# Editing an antibody against a Dabb family protein

The target is a Dabb family protein from Microbacteriaceae: MTLRHIVSWKLAETDPELNRQQRRAIADALETLPALIPEILRLEVGSNIRESDTAHDVVLVADYADEAALDAYIVHPEHEKVAAFVRGLAASRVSVDYLV

Starting antibody Fv, numbered sequentially along each chain: VH: EVQLQQSGPELVQPGASVKISCKTSGYISKYDLIHWVKQSHGKSLEWIGGIVPGYGFTSYKQSFKDKATLTVDKSSSTAYMELNSLTSEDSAVYYCATTNLDYWGQGTLVTVSA VL: DILLTQSPAILSVSPGERVSFSCRASQSFDNYLHWFQQRINGSPRLLIEYTSKLASGIPSRFSGSGSGTDFTLTINSVESEDIADYYCQQDENWPWTFGSGTKLEIK

Predicted complex (target, then binder):
């Protein structure tokens, strides 16, 4: 049984080209974490391709063994650095955690 | 450990512009930000915006989008904030701070003469 | 915008007393609530991050707690160097906001 952690962000940047650059930078930053944080079983970052009033811009999908592993990831210094970078660019964030 | 050293106090006339510097020392990754915060006399702190020096990405609180311009000179590890069209309401201490607001500059007093 | 309301505006206590600072948010959010100390003529100093995590170099007499809309900073035994203004701040939702502050006075 695996815990799946999904986080979705809407970026503050409204210029389409700058927004796409920020999505790439966020994905690059998040993608450094699996090599640094062994609790991450799987990590995928997606960029939104369908624009709408309800659409966000970037999604993280990641898997952990259990809630303890997710908690260890959340407080990990490398995660905290990346999370702060994303918060500096993102206007809003939503998340879902569930068992698969 | 990161240290932030800001430029000195400014006394300016209404309608002028001012450019405040914030020099960082210590390690800064390409994902780090420099944030700017305003504190008017007798009032709380107000976030202005931030810049990611590694990419040049900027973020602004809506009320400051037409007031402040954030730039960086990576070769000197110095971030800048320019405030334009100054009024007495812009008189404040302005701070720079690192990504998590964990390291702060000493503040720069800007006084706009009446 | 998320409004952070700190009360009371002034706390006056004797050295060695336990004191608690209240920060109430206008809407619920996760643990992205942080506390800052600002001494007279000083820069803000991060005390507590993520509701309860003690920042580097901060004495253990400081602690944080709370969830939802109600957050608390506590000084277990107040010392004279703790005379300062204290601010809560959230960085979960833009614009990032600070509370109005609570001044700590020592009798």
């Amino acid at each position: 049984m695996t815990l799946r952690h999904i986080v979705s962000w809407k970026l503050a940047e409204t210029d389409p080209e700058l927004n796409r650059q920020q999505r790439r930078a966020i994905a690059d930053a998040l993608e450094t974490l699996p090599a640094l944080i062994p609790e991450i079983l799987r990590l995928e970052v997606g960029s939104n391709i369908r624009e709408s009033d309800t659409a966000h811009d970037v999604v993280l999908v990641a898997d952990y063994a259990d809630e303890a592993a997710l908690d260890a990831y959340i407080v990990h210094p490398e995660h905290e650095k990346v999370a702060a970078f994303v918060r500096g660019l993102a206007a809003s964030r939503v998340s879902v955690d569930y068992l698969v | 450990e990161v240290q932030l050293q800001q430029s000195g106090p400014e006394l300016v006339q209404p309608g002028a512009s001012v450019k405040i510097s914030c020099k960082t020392s210590g390690y800064i990754s390409k994902y780090d930000l420099i944030h700017w915060v305003k504190q008017s006399h007798g009032k709380s702190l107000e976030w202005i915006g931030g810049i990611v020096p590694g990419y040049g990405f900027t973020s602004y609180k809506q009320s400051f989008k037409d007031k402040a311009t954030l730039t960086v000179d990576k070769s000197s590890s110095t971030a800048y904030m320019e405030l334009n069209s100054l009024t007495s309401e812009d008189s404040a201490v302005y701070y720079c701070a690192t990504t998590n607001l964990d390291y702060w500059g000493q503040g720069t007093l800007v006084t706009v003469s009446a | 915008d998320i409004l952070l309301t700190q009360s009371p505006a002034i706390l006056s206590v004797s050295p060695g007393e336990r004191v608690s600072f209240s920060c109430r948010a206008s809407q619920s959010f996760d643990n992205y609530l942080h506390w800052f100390q600002q001494r007279i003529n000083g820069s803000p100093r991060l005390l507590i991050e993520y509701t309860s995590k003690l920042a580097s170099g901060i004495p253990s007499r400081f602690s944080g707690s709370g969830s939802g809309t109600d957050f608390t900073l506590t000084i277990n035994s107040v010392e004279s160097e703790d005379i300062a203004d204290y601010y809560c701040q959230q960085d979960e939702n833009w614009p990032w906001t600070f509370g109005s502050g609570t001044k700590l006075e020592i009798k």

All structures and binding outcomes here are computed, not measured.

## Variant 1

Heavy-chain Y31 lies against target A29 and F85, S59 hydrogen-bonds to target G88's backbone, and N100 grazes target E80, A84 and R87. Do heavy-chain Y31E, S59G and N100P together gain or lose affinity?

Prediction: They lose affinity, so the starting design remains the current lead. E31 keeps only F85, G59 loses the hydrogen bond, and P100 just brushes A84, although light-chain Y32 gains target R93. Lost packing and hydrogen bonding may both contribute.

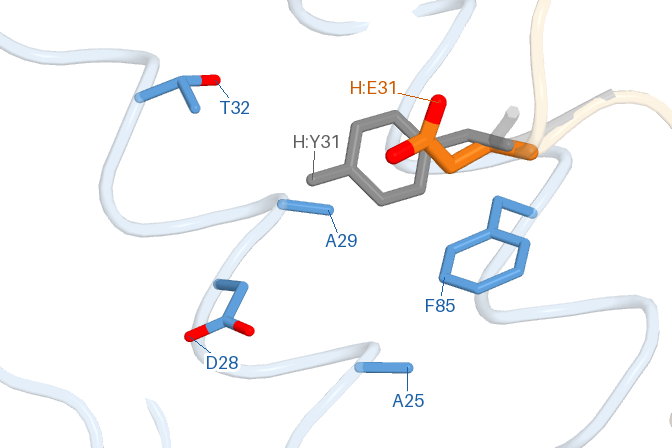
Heavy-chain Y31E near target A29 and F85, with the old side chain gray, the new one orange and target residues blue. In every panel, a dashed line is a polar contact in that particular model; the text counts only contacts that most of the models share.

## Variant 2

Heavy-chain Y31 contacts target A29 and F85, T58 skims target Q22, and T99 meets target A84. Should we worry that heavy-chain Y31R, T58R and T99W might wreck binding?

Prediction: Yes, binding is expected to worsen greatly. R31 keeps the tyrosine's partners, R58 makes no lasting contact, and W99 spreads across target E80, K81 and A84. Light-chain W94 loses target L89. Added bulk or positive charge may be responsible, but no edit is isolated.

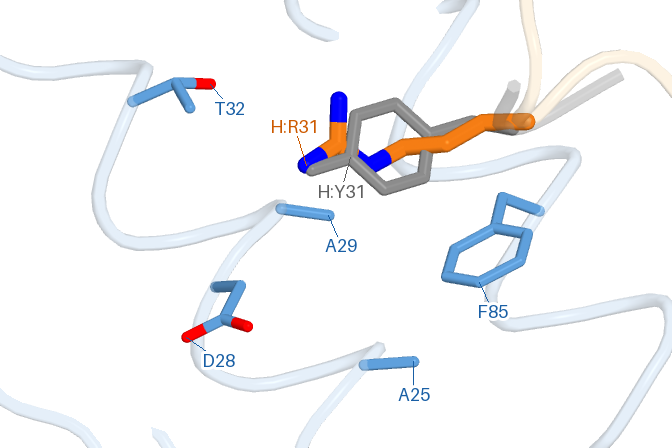
Heavy-chain Y31R near target A29 and F85.

## Variant 3

Heavy-chain L33, in CDR-H1, rests against target F85 and G88. Does L33N weaken the interaction?

Prediction: Yes, it weakens it. Asparagine only grazes target A84 and F85, apparently giving up leucine's nonpolar packing without a hydrogen bond in return.

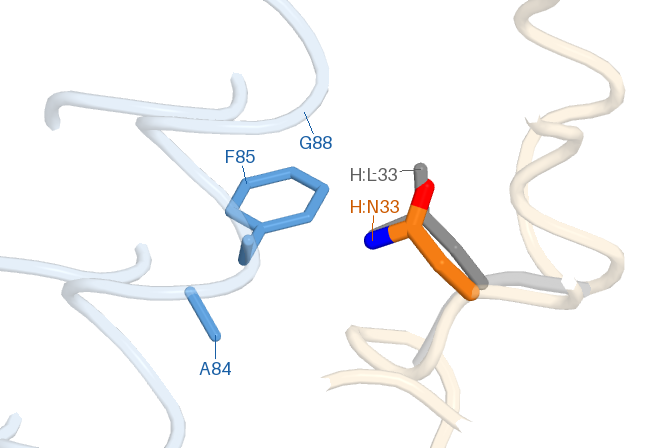
Heavy-chain L33N near target A84, F85 and G88.

## Variant 4

Heavy-chain L33H replaces the same leucine, which contacts target F85 and G88. Describe how this variant binds compared with the current lead.

Prediction: It binds more tightly and becomes the current lead. Histidine keeps both contacts, adds target L89 and hydrogen-bonds to F85's backbone, while light-chain W94 loses L89. A flat ring with polar nitrogens seems to suit a helix offering both nonpolar surface and an accessible backbone.

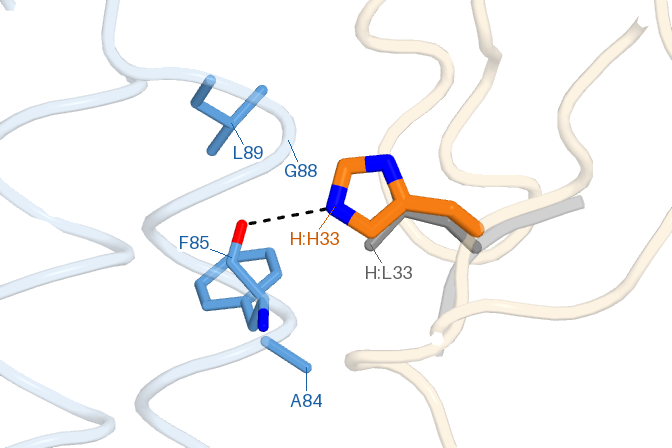
Heavy-chain L33H near target F85, G88 and L89.

## Variant 5

Heavy-chain S29, in CDR-H1, only brushes target K81. How would binding shift with S29Y?

Prediction: It would probably not shift, and the edit is dropped. Tyrosine lies against K81, but heavy-chain Y55 loses target F85, so the gain and loss may cancel.

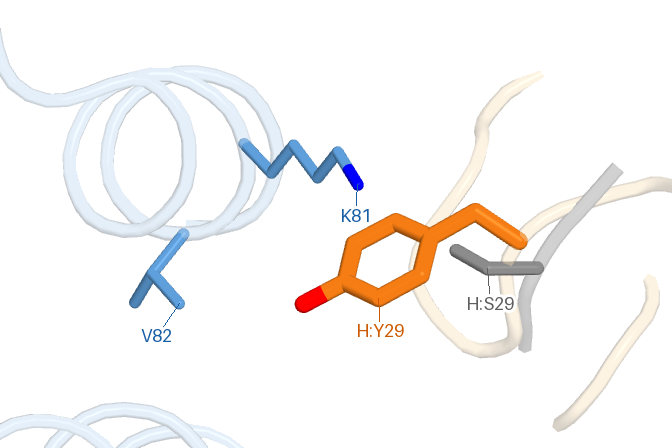
Heavy-chain S29Y near target K81 and V82.

## Variant 6

Heavy-chain V52, in CDR-H2, sits against target F85. Explain whether V52I gains or loses affinity compared with the current lead.

Prediction: It loses affinity. Isoleucine keeps F85 and reaches target L89, and heavy-chain Y31 gains target K81. However, heavy-chain H33 loses L89, and light-chain W94 loses a backbone hydrogen bond with target A91. The extra methylene probably crowds a snug site.

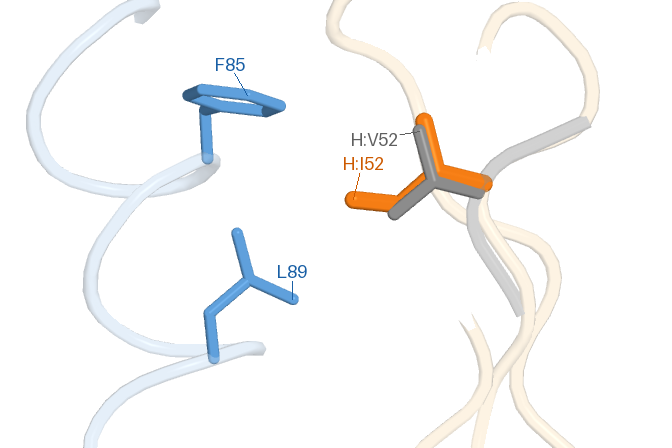
Heavy-chain V52I near target F85 and L89.

## Variant 7

Heavy-chain N100, in CDR-H3, skims target A84 and R87. Is there reason to fear that N100V will spoil binding?

Prediction: No, it seems to leave binding alone, and the current lead stays. Valine touches the same residues just as lightly. Light-chain W94 gains target G88 and L89 and a hydrogen bond to R87's backbone, without evident benefit.

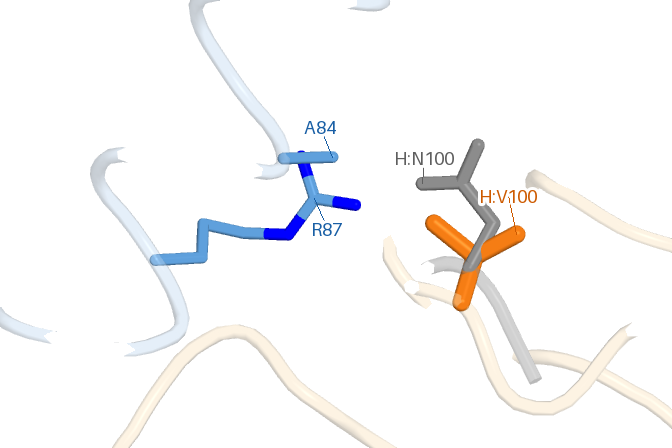
Heavy-chain N100V near target A84 and R87.

## Variant 8

Heavy-chain H33 hydrogen-bonds to target F85's backbone and nestles against F85, G88 and L89. Does H33Q weaken the interaction?

Prediction: Yes, the interaction weakens. Glutamine hydrogen-bonds to the backbone of target A84 and F85 but loses the packing. Hydrogen bonds alone apparently cannot replace the ring.

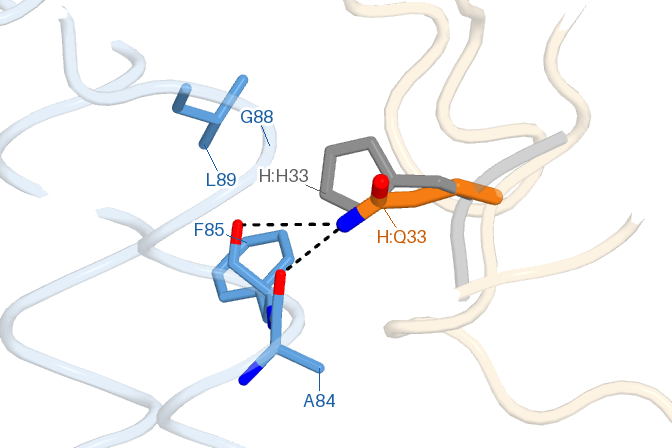
Heavy-chain H33Q near target A84, F85, G88 and L89.

## Variant 9

Light-chain K53, in CDR-L2, forms a salt bridge with target E80. Describe how K53H binds compared with the current lead.

Prediction: It binds about as well, and lysine stays. Histidine, shorter and mostly uncharged, makes no persistent target contact. The lysine's bridge evidently adds little, perhaps because water competes for both charges.

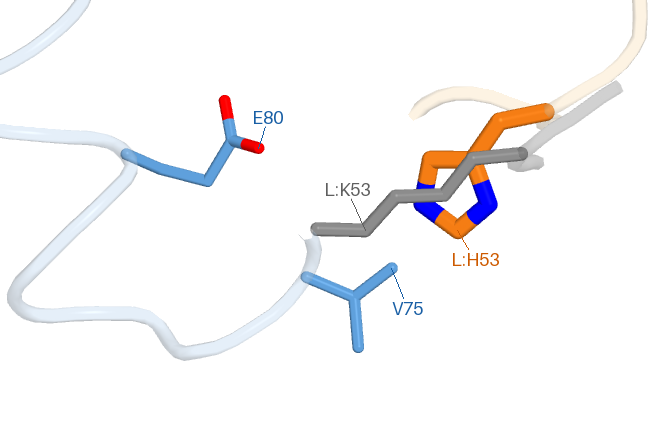
Light-chain K53H near target V75 and E80.

## Variant 10

Heavy-chain H33 covers target F85, G88 and L89 and bonds to F85's backbone. How would binding shift with H33T?

Prediction: It would likely weaken. Threonine seems too short to hold any target contact, and heavy-chain Y55 loses F85. Light-chain W94 picks up G88, L89 and a hydrogen bond to target R87's backbone, which does not compensate.

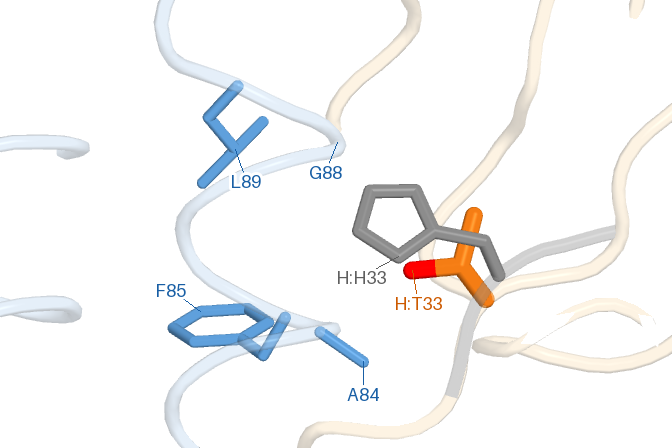
Heavy-chain H33T near target F85, G88 and L89.

## Variant 11

Heavy-chain H33 engages target F85, G88 and L89, and heavy-chain F57 spans target Q21, Q22, A25 and L89. Light-chain W94 meets target A12 and A91, sharing a backbone hydrogen bond with A91. Do heavy-chain H33Q and F57T with light-chain W94V gain or lose affinity?

Prediction: They lose affinity. Q33 merely grazes target K81, A84 and F85, and T57 contacts only F85. V94 meets target A12, G88, L89 and A90, bonding backbone to backbone with A90.

The wider interface rearranges too. Heavy-chain Y31 and T58 gain hydrogen bonds to target T32 and Q22 respectively, while light-chain Y50 loses its bond to target R87 and light-chain K53 its bridge to target E80. H33Q is unfavorable alone, so the other edits cannot be judged here.

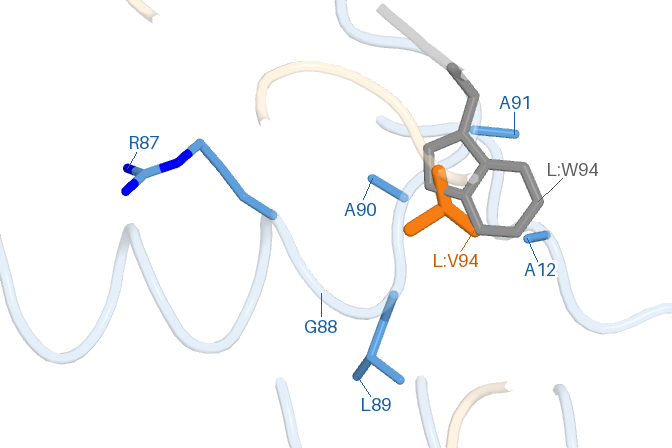
Light-chain W94V near target A12, G88, L89, A90 and A91.

## Variant 12

Light-chain K53 pairs with target E80 through a salt bridge. Should we worry that K53R might damage binding?

Prediction: No, it should enhance it, and this variant becomes the current lead. Arginine bridges to the same glutamate, so the contacts alone do not explain the gain. Its guanidinium group may grip the carboxylate with better geometry than lysine's amine, whose bridge appears dispensable.

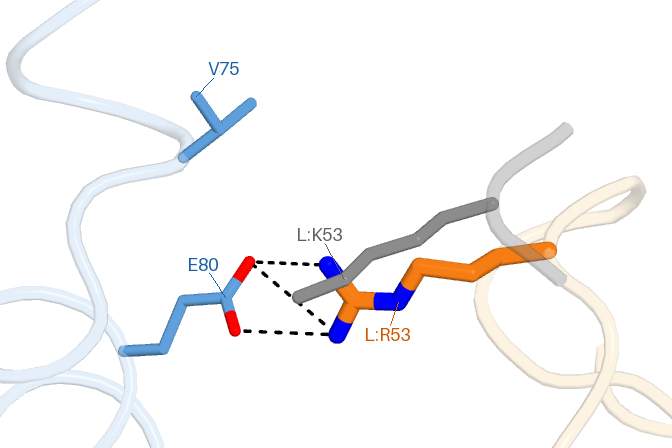
Light-chain K53R near target V75 and E80.

## Variant 13

Light-chain D91, in CDR-L3, makes a salt bridge with target R87. Does D91F weaken the interaction?

Prediction: No, the interaction is essentially unaffected, and aspartate stays. Phenylalanine lies against R87, while light-chain Y32 loses that contact. An aromatic face beside the arginine may roughly make up for the lost charge pair.

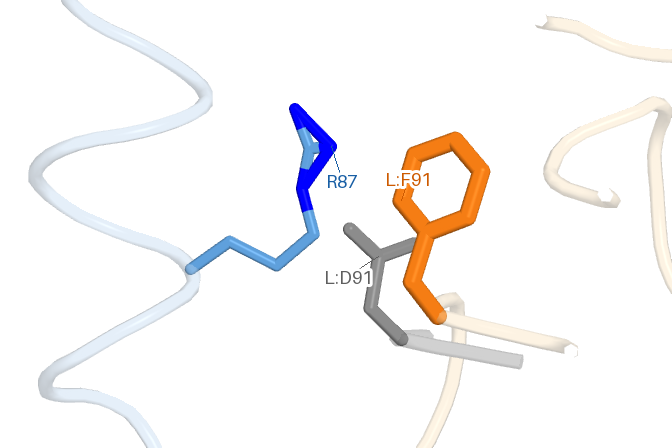
Light-chain D91F near target R87.

## Variant 14

In light-chain CDR-L3, E92 has no stable target contact, W94 touches target A12 and A91, and W96 lies against target R87 and G88. Describe how a variant with E92D, W94V and W96F binds compared with the current lead.

Prediction: It binds more tightly and becomes the current lead. D92 forms a salt bridge and, through its backbone, a hydrogen bond with target R93. V94 contacts G88 and bonds backbone to backbone with target A90, while F96 keeps R87 and G88.

Elsewhere, light-chain D30 also bridges to R93, and light-chain D91's backbone bonds to R87. Light-chain Y50 trades its R87 hydrogen bond for contact with target E80. Smaller side chains may let the loop settle against the target's A91–R93 strand, but no single edit can take the credit.

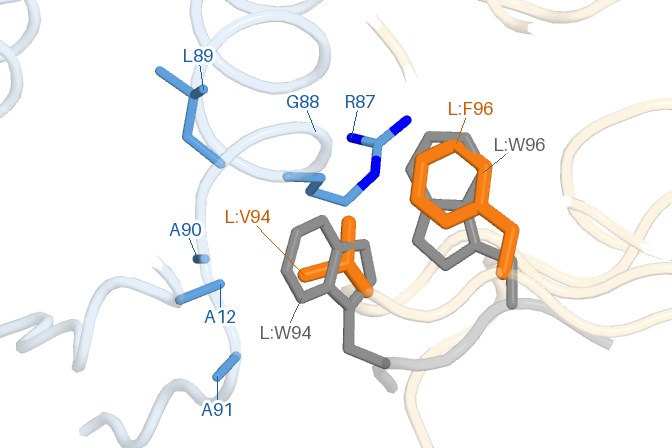
Light-chain W94V and W96F near target R87, G88, A90 and A91.

## Variant 15

Heavy-chain V52 contacts target F85. How would binding shift with V52T?

Prediction: It would probably not shift, so valine stays. Threonine keeps F85, and heavy-chain H33 regains packing against that residue. Since valine-sized threonine is tolerated and isoleucine is not, size seems to matter more here than polarity.

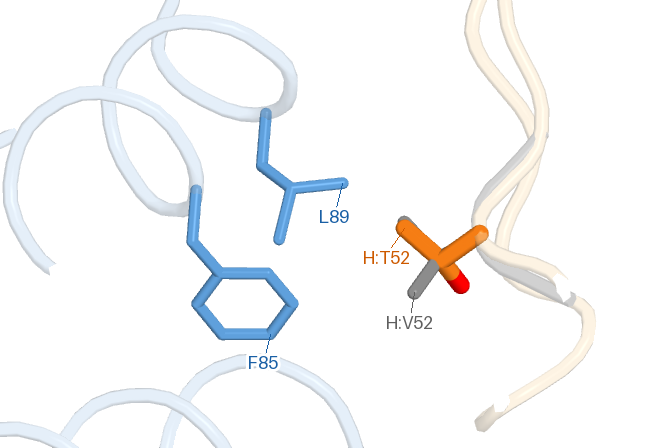
Heavy-chain V52T near target F85 and L89.

## The final design

Variant 14 is the overall best, carrying heavy-chain L33H and light-chain K53R, E92D, W94V and W96F. It is predicted to bind far better than the start, with a confidently modelled interface.

Final sequence: VH: EVQLQQSGPELVQPGASVKISCKTSGYISKYDHIHWVKQSHGKSLEWIGGIVPGYGFTSYKQSFKDKATLTVDKSSSTAYMELNSLTSEDSAVYYCATTNLDYWGQGTLVTVSA VL: DILLTQSPAILSVSPGERVSFSCRASQSFDNYLHWFQQRINGSPRLLIEYTSRLASGIPSRFSGSGSGTDFTLTINSVESEDIADYYCQQDDNVPFTFGSGTKLEIK

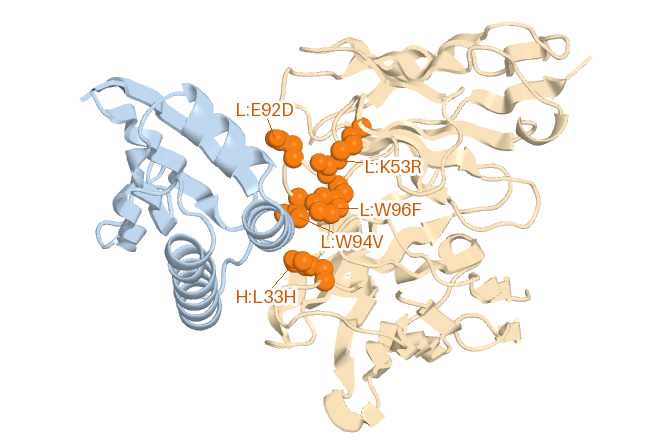
The whole final complex, with the target pale blue, the binder pale orange and side chains that differ from the start as orange spheres.

## What this target wants

Around target F85, G88 and L89, the predictions favor a side chain that both packs and hydrogen-bonds. Histidine at heavy-chain 33 does both, outperforming leucine, glutamine and threonine, while asparagine falls below leucine. Heavy-chain 52 should stay compact, as valine or threonine, and avoid isoleucine. Heavy-chain Y31, Y55 and F57 cover the neighboring helical surface, including target A25 and A29, and heavy-chain S59 bonds to G88's backbone, though none is tested alone.

The light chain handles the target's charges. The predictions favor arginine at light-chain 53 opposite target E80, and accept aspartate or phenylalanine at light-chain 91 beside target R87. They favor light-chain D92, V94 and F96 as a set, with light-chain D30 and D92 pairing with target R93 and V94's backbone meeting target A90.

Both combinations that replace heavy-chain Y31 with a charged residue are disfavored, especially the one with heavy-chain T58R and T99W, although the cause is unresolved. Extra contact alone brings no predicted gain at heavy-chain 29 or 52, where it comes at a neighbor's expense.